Researcher: The target is a putative quinol monooxygenase from Rhizobium, and the binder is a nanobody; each chain is numbered straight through as shown.

Target: MVRLKIHPGKLDEFKRIAADSIRVAREKDTGTIRYDIFLNDNETEAVVYEEFANPAARLEHLANLDGNVAGMLAIVDMQAVVSF

Starting nanobody: QVQLQESGGGLVQAGGSLRLTCALSERSSSIYNLGWFRQPPGKEREFVASLVTRDGTTHYTDSVKGRFTISRDNAENTLYLQMNSLKTEDTAVYYCAAFDLLSPNGLLGYSYWGQGTQVTVSS

In silico complex, binder last:
Amino acid sequence: MVRLKIHPGKLDEFKRIAADSIRVAREKDTGTIRYDIFLNDNETEAVVYEEFANPAARLEHLANLDGNVAGMLAIVDMQAVVSF
Amino acid sequence: QVQLQESGGGLVQAGGSLRLTCALSERSSSIYNLGWFRQPPGKEREFVASLVTRDGTTHYTDSVKGRFTISRDNAENTLYLQMNSLKTEDTAVYYCAAFDLLSPNGLLGYSYWGQGTQVTVSS
Repeated sequence: MVRLKIHPGKLDEFKRIAADSIRVAREKDTGTIRYDIFLNDNETEAVVYEEFANPAARLEHLANLDGNVAGMLAIVDMQAVVSF
Repeated sequence: QVQLQESGGGLVQAGGSLRLTCALSERSSSIYNLGWFRQPPGKEREFVASLVTRDGTTHYTDSVKGRFTISRDNAENTLYLQMNSLKTEDTAVYYCAAFDLLSPNGLLGYSYWGQGTQVTVSS
């Protein structure tokens, strides 16, 4: 589980990147077990639930995201990582 | 393991310029993204600029667009931040950081951080 704080004024860009990232996980990833993104009520923070079969599956997912990794890193603060 | 070392900070008058340098101890193909962050007095560390190592794509926080330029010298394995038209609100400790695909997520998702360099902009 990863917590994200969305930078002020970046919500629409966050939603676009999040939607594309979910699509990538569904369509291109082979080892991604779970990839879900939830916004809090006032849409200032998000929680990402991610689960991969192994470390190689995570690397595949990041490669499939392409520019979305850098784009997301530029508009959020990543606060916590909880792996299962 | 990559080590990062910032330099080039100092005291500068508002409207002036500084160039920050970040030396990386080794080249690694797993480094996906290089970035500059800053921590203003009494505030949390915040994103300033980033550069994708594969294709040179850059991102900037809105408050520095048009004034700051991130760049990289692959031959010297060095990341730069050219800061022009400096304002008193740019006063902060500046950090360089590297996002390594193979390392666990660190602070703000980046895996390796420098120790920081102080930039002070006086009116």

All structures and outcomes discussed here are computed; nothing has been measured.

Researcher: The first change is in CDR3 of the binder: L108->N. How does it fare?

Modeller: It comes out ahead in the prediction, so N108 joins the reference. L108 rests against the target's D77, a poor partner for a greasy side chain. N108 instead hydrogen-bonds through its side chain to the backbone of target M78. Swapping an oily group for a polar one probably suits this exposed stretch of loop better.

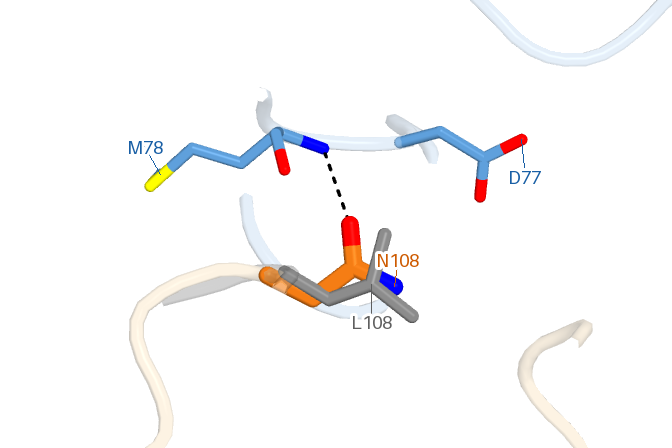
Close-up of L108->N beside target D77 and M78, with the old side chain gray, the new one orange and the target blue. Each close-up shows one of several predicted models, with close polar atoms joined by dashes; the discussion ignores those that don't recur across predictions.

Researcher: Next, three changes together: R54->S in CDR2, with F99->E and L101->I in CDR3.

Modeller: This variant scores far below the reference, which stays as it was. The model finds no placement it trusts, so there are no new contacts to read. In the reference, R54 forms a salt bridge with target D66, F99 lies against V69 and L73, and L101 covers L62 while its backbone hydrogen-bonds to R58. Losing the salt bridge and putting a negative charge among greasy target residues may both hurt, but the trial can't separate them.

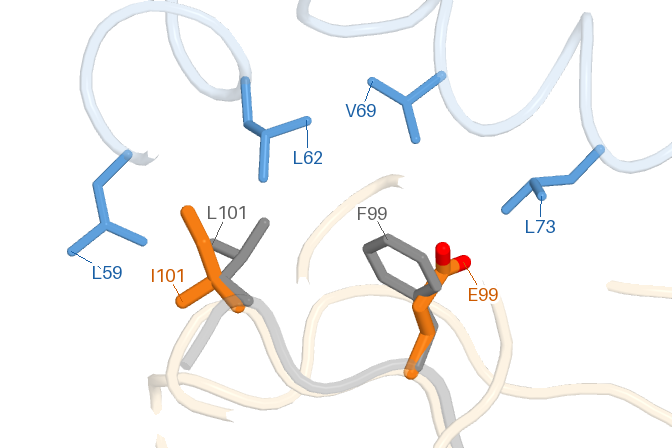
Close-up of F99->E and L101->I, laid onto the reference's pose, near target L59, L62, V69 and L73.

Researcher: What about Y32->L in CDR1, V52->D in CDR2 and N108->L in CDR3?

Modeller: The set is predicted to destabilize the complex strongly, and the reference is kept. Again the pose is not reliable. Y32 had been hydrogen-bonding through its side chain to the backbone of target D66 while lying on V69 and A70; V52 only grazed A70. N108->L simply restores the starting residue, already seen to be the weaker choice. The two leucines cannot make the side-chain hydrogen bonds they replace, a likely part of the loss, though no single change can be blamed.

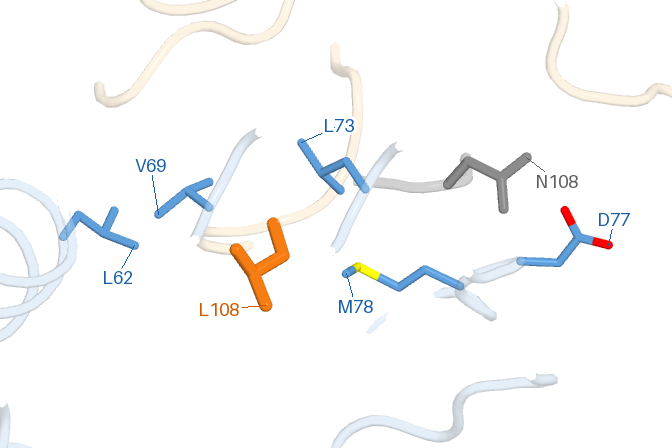
Close-up of N108->L, laid onto the reference's pose, near target L62, V69, L73, D77 and M78.

Researcher: A single change now, in CDR3: G106->F.

Modeller: By the model, this variant is much less likely to bind, so G106 stays. G106 has no steady contact with the target, and the variant yields no dependable pose. The contacts therefore don't explain the drop; a plausible reading is that a large ring has no room where there was no side chain at all.

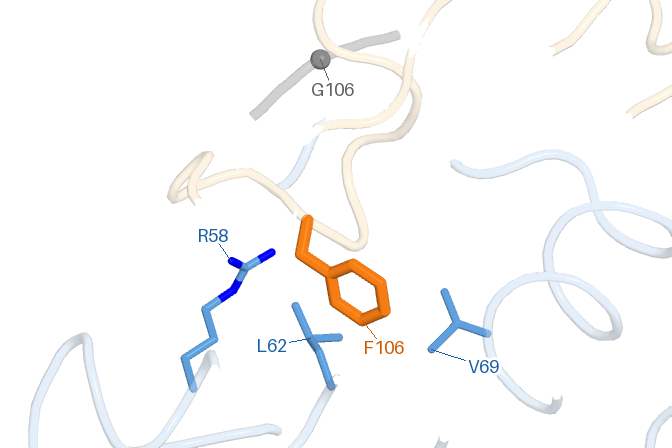
Close-up of G106->F, laid onto the reference's pose, near target R58, L62 and V69.

Researcher: And Y32->M, alone, in CDR1?

Modeller: Predicted binding is greatly diminished, and Y32 remains in the reference. Methionine is greasy enough for target V69 and A70, but it has neither the hydroxyl nor the ring of tyrosine. The hydrogen bond to the backbone of D66 would go, which may be why the predicted placement becomes uncertain.

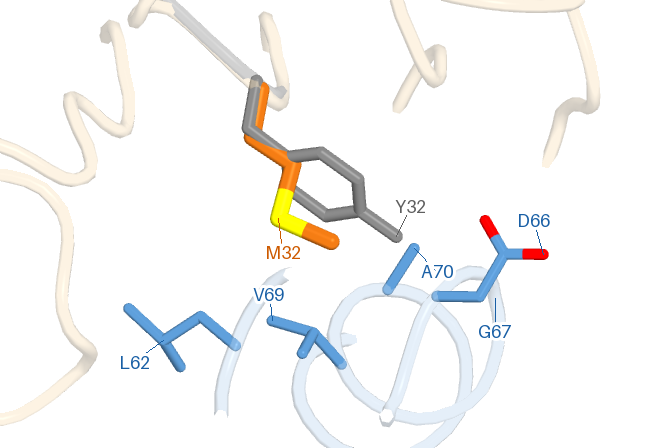
Close-up of Y32->M, laid onto the reference's pose, near target L62, D66, G67, V69 and A70.

Researcher: Then three changes in CDR3: L101->D, L102->M and P104->S.

Modeller: The variant falls far behind in the prediction; the reference is unchanged. In it, L101 covers target L62, L102 sits on L59, and P104 leans on R58. No trustworthy pose replaces that arrangement. Aspartate brings a charge to a greasy spot, a reasonable suspect, but the other two changes came with it.

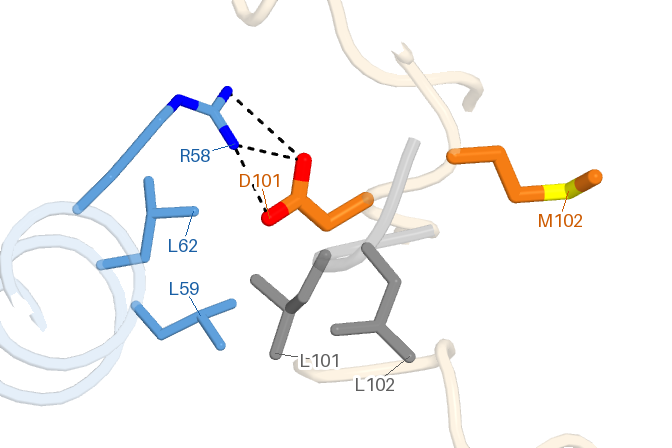
Close-up of L101->D and L102->M near target R58, L59 and L62.

Researcher: Y110->Q, also in CDR3?

Modeller: It scores far below the reference, so Y110 stays. That tyrosine lies against L73 on a target helix. Glutamine is polar and has no ring, so it probably makes a poorer cover for a leucine; the model cannot place this variant with confidence.

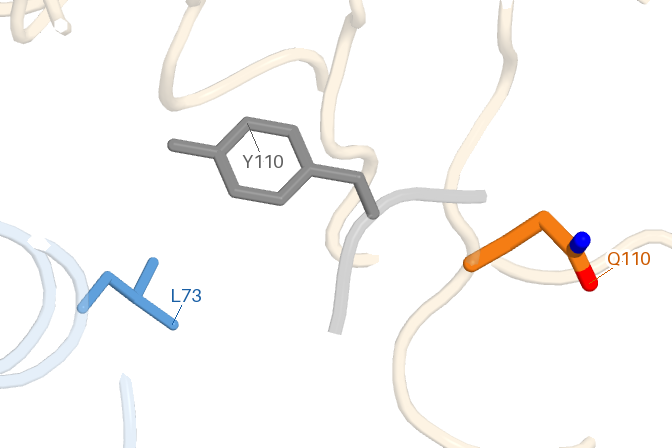
Close-up of Y110->Q, laid onto the reference's pose, near target L73.

Researcher: Here is a greasier set: R54->I in CDR2, with F99->W and L101->I in CDR3.

Modeller: Strongly destabilizing, by the prediction, and not carried forward. The pose is lost from view once more. Isoleucine at 54 cannot keep the salt bridge with target D66, which may matter. Tryptophan at 99 is still aromatic, yet larger than the phenylalanine that faces V69 and L73. How much each change contributes is unknown.

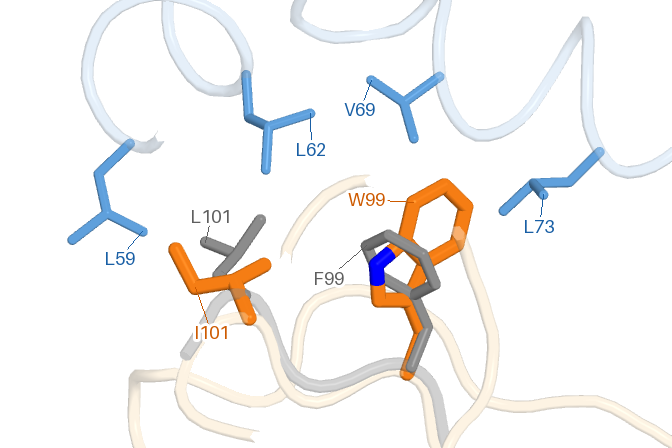
Close-up of F99->W and L101->I, laid onto the reference's pose, near target L59, L62, V69 and L73.

Researcher: What happens with H59->R in CDR2 plus P104->S and N108->D in CDR3?

Modeller: The model rates this variant much less likely to bind, and the reference holds. H59 sits over target A70, G71 and A74, a small, mostly nonpolar patch. Arginine is longer and charged, so it may fit badly there. But P104 and N108 changed too, and without a credible pose the causes stay tangled.

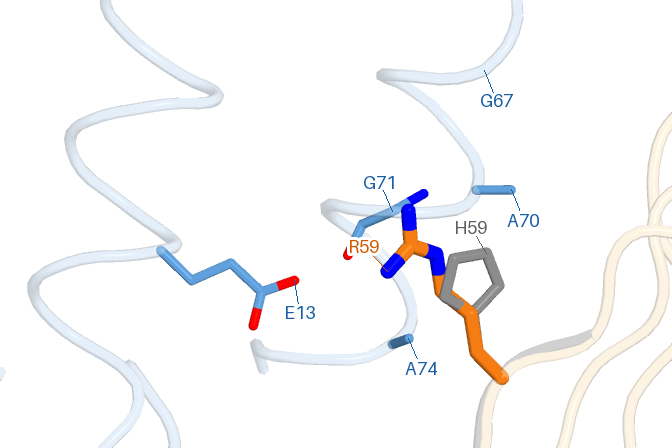
Close-up of H59->R, laid onto the reference's pose, near target E13, G67, A70, G71 and A74.

Researcher: Back to CDR1, with Y32->S on its own.

Modeller: This change is predicted to diminish binding severely, so Y32 is retained. Serine keeps a hydroxyl but is far smaller, leaving little to cover target V69 and A70. Together with Y32->M, it suggests that neither a hydroxyl alone nor grease alone is enough. No reliable pose emerges.

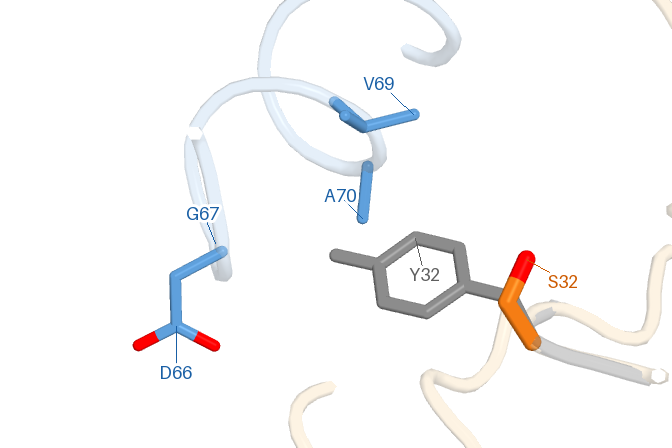
Close-up of Y32->S, laid onto the reference's pose, near target D66, G67, V69 and A70.

Researcher: And Y110->L in CDR3, which keeps the position greasy?

Modeller: It too comes out far behind in the prediction, and the reference keeps Y110. Leucine could in principle still touch target L73, so lost grease is not the explanation. What glutamine and leucine both lack is the aromatic ring, the likelier common factor. The model offers no firm placement to check this against.

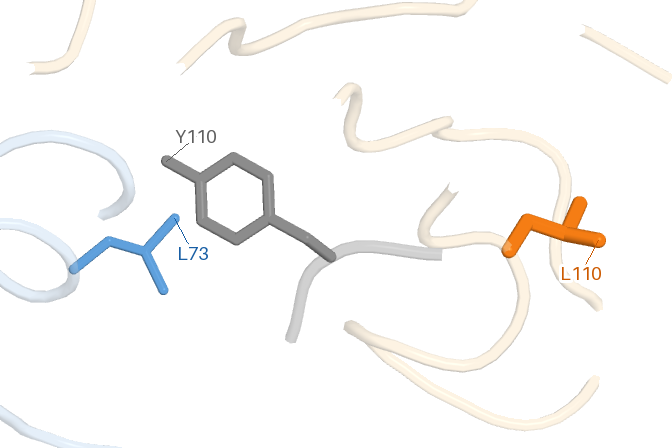
Close-up of Y110->L, laid onto the reference's pose, near target L73.

Researcher: H59->M, a single change in CDR2?

Modeller: Predicted to destabilize the complex by a wide margin; H59 stays. Methionine is uncharged and flexible, and might be expected to tolerate target A70, G71 and A74. The contacts don't explain why it fails in the model, since the pose is unsettled. The loss of histidine's flat ring is one possibility.

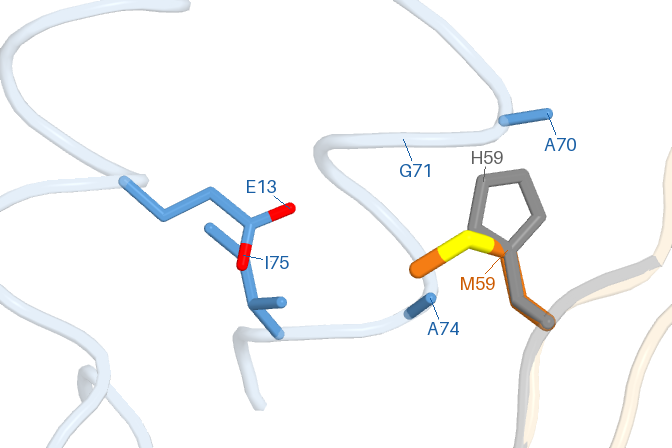
Close-up of H59->M, laid onto the reference's pose, near target E13, A70, G71, A74 and I75.

Researcher: Three changes again: R54->K in CDR2, F99->L and P104->E in CDR3.

Modeller: The variant scores far below the reference, which stands. Lysine keeps the positive charge facing target D66, and glutamate would bring a negative charge near R58, so simple charge matching doesn't account for the result. F99->L gives up a ring against V69 and L73, perhaps a cost, but no change is isolated and no convincing pose is found.

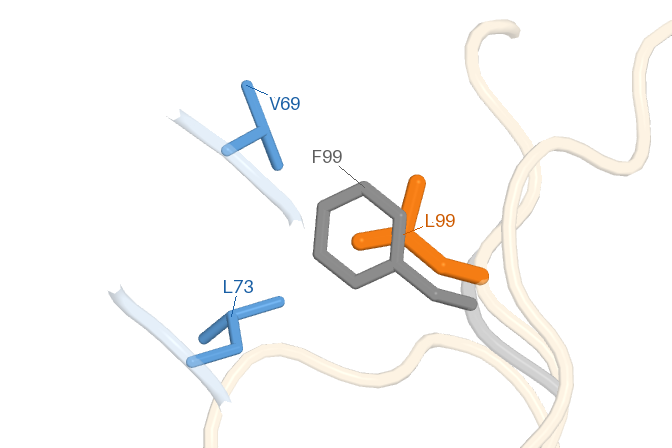
Close-up of F99->L near target V69 and L73.

Researcher: Now N33->M, alone, in CDR1.

Modeller: Predicted binding is boosted by a large margin, and M33 enters the reference. N33 only brushed target A70 and L73; M33 lies firmly against both. A longer, greasier side chain likely suits this nonpolar helix surface better than an amide. Its neighbors gain as well: the Y32 side chain now also hydrogen-bonds to the backbone of A70, and that of N108 to the backbone of L73, whose side chain N108 also touches.

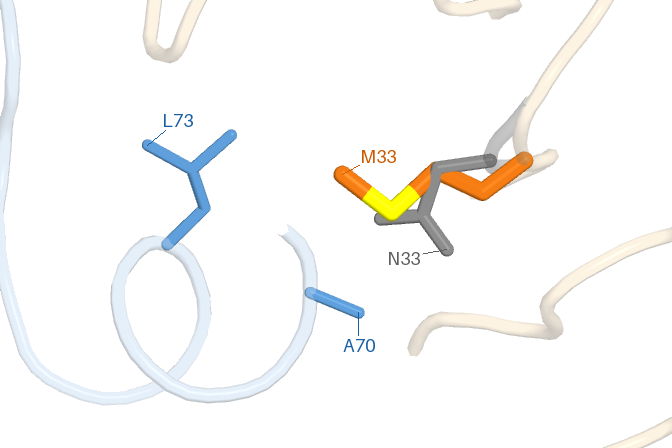
Close-up of N33->M near target A70 and L73.

Researcher: With that reference, how do L101->I, L102->N and N108->G in CDR3 do together?

Modeller: Far behind, by the prediction, so none is kept. This time there is a pose to examine, and it has shifted. I101 reaches target L59 and L62, but N102 hardly meets L59, and G108 loses the hydrogen bonds N108 made with L73, V76 and M78. Y32 also loses its contacts with A70, and P104 its contact with R58. Glycine has no side chain to hydrogen-bond with, a probable contributor within the group.

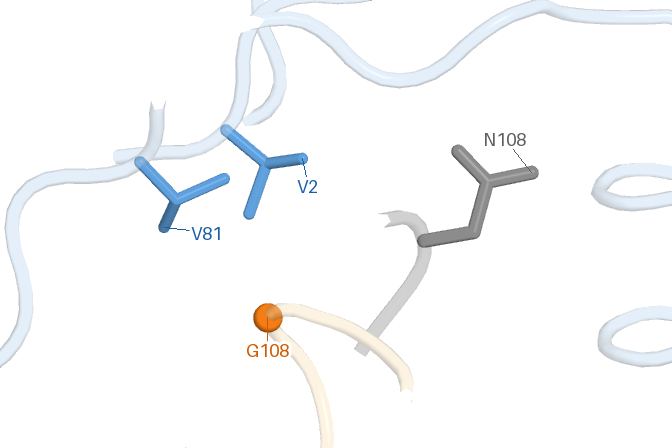
Close-up of N108->G, with the old binder laid onto the new pose, near target V2 and V81.

Researcher: And R54->K in CDR2 with L102->Y and N105->Y in CDR3?

Modeller: The variant is more likely to bind, by the model, and all three changes are carried forward. R54 no longer had a steady contact in the reference, and K54 only skims target D66. Y102 still covers L59, as L102 did. The clearest gain is at 105, where the asparagine had no steady contact: Y105 lies against V81 and F84 and pairs backbone to backbone with V81. A broad aromatic side chain plausibly suits that greasy pair, though the credit remains shared. N108 gives up its touch on the L73 side chain.

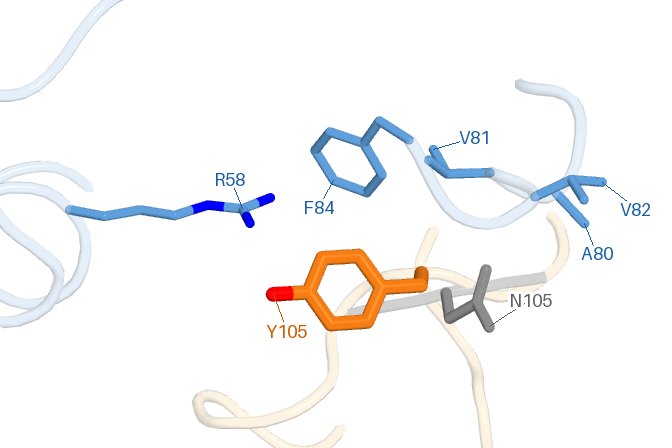
Close-up of N105->Y near target R58, A80, V81, V82 and F84.

Researcher: Finally for position 108, N108->M?

Modeller: It comes out plainly behind in the prediction, and N108 stays. M108 gains greasy contacts with target V2, L4, L73 and M78, but the hydrogen bonds to L73, V76 and M78 disappear. The pose shifts: the backbones of F47 and L101 gain hydrogen bonds to D77 and R58, while M33 leaves L73 and P104 leaves R58. Extra grease apparently doesn't repay the lost polar contacts.

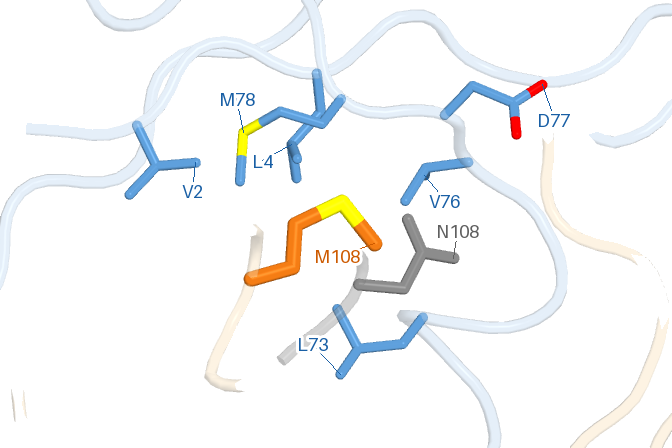
Close-up of N108->M near target V2, L4, L73, V76, D77 and M78.

Researcher: Which design is best overall, then?

Modeller: The one carrying L108->N, N33->M, R54->K, L102->Y and N105->Y. It scores far above the starting design, with a confidently predicted interface.

Final design: QVQLQESGGGLVQAGGSLRLTCALSERSSSIYMLGWFRQPPGKEREFVASLVTKDGTTHYTDSVKGRFTISRDNAENTLYLQMNSLKTEDTAVYYCAAFDLYSPYGLNGYSYWGQGTQVTVSS

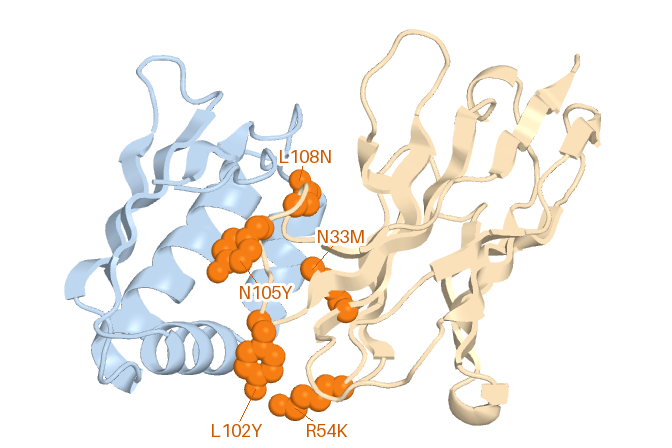
The whole final complex, target pale blue and binder pale orange, with the side chains that differ from the start as orange spheres.

Researcher: What does this target want from a binder?

Modeller: The predictions favor a mostly greasy, partly aromatic surface over the target's helix residues, edged with well-placed polar groups. Y32 should stay tyrosine, since it both covers V69 and A70 and hydrogen-bonds to backbone; methionine and serine each fail alone. Position 33 wants a long, greasy side chain such as methionine against A70 and L73. H59 is best left alone over A70, G71 and A74. Y110 also looks worth keeping, although it shows no steady contact in the final design.

At 108, facing the loop around V76 to M78, asparagine's hydrogen bonds are favored over the grease of leucine or methionine; aspartate and glycine appeared only in losing groups. Tyrosine at 105, against V81 and F84, and at 102, over L59, looks favorable, but those changes arrived together with R54->K.

Keep F99 against V69 and L73, and L101 against L62, with some doubt, because their replacements were always tested in company. Avoid bulk at G106 and, more tentatively, negative charge at 99 or 101. Near target K10, D62 supplies a matching opposite charge while K65 is a like charge close by; neither was varied, so their value remains an open question.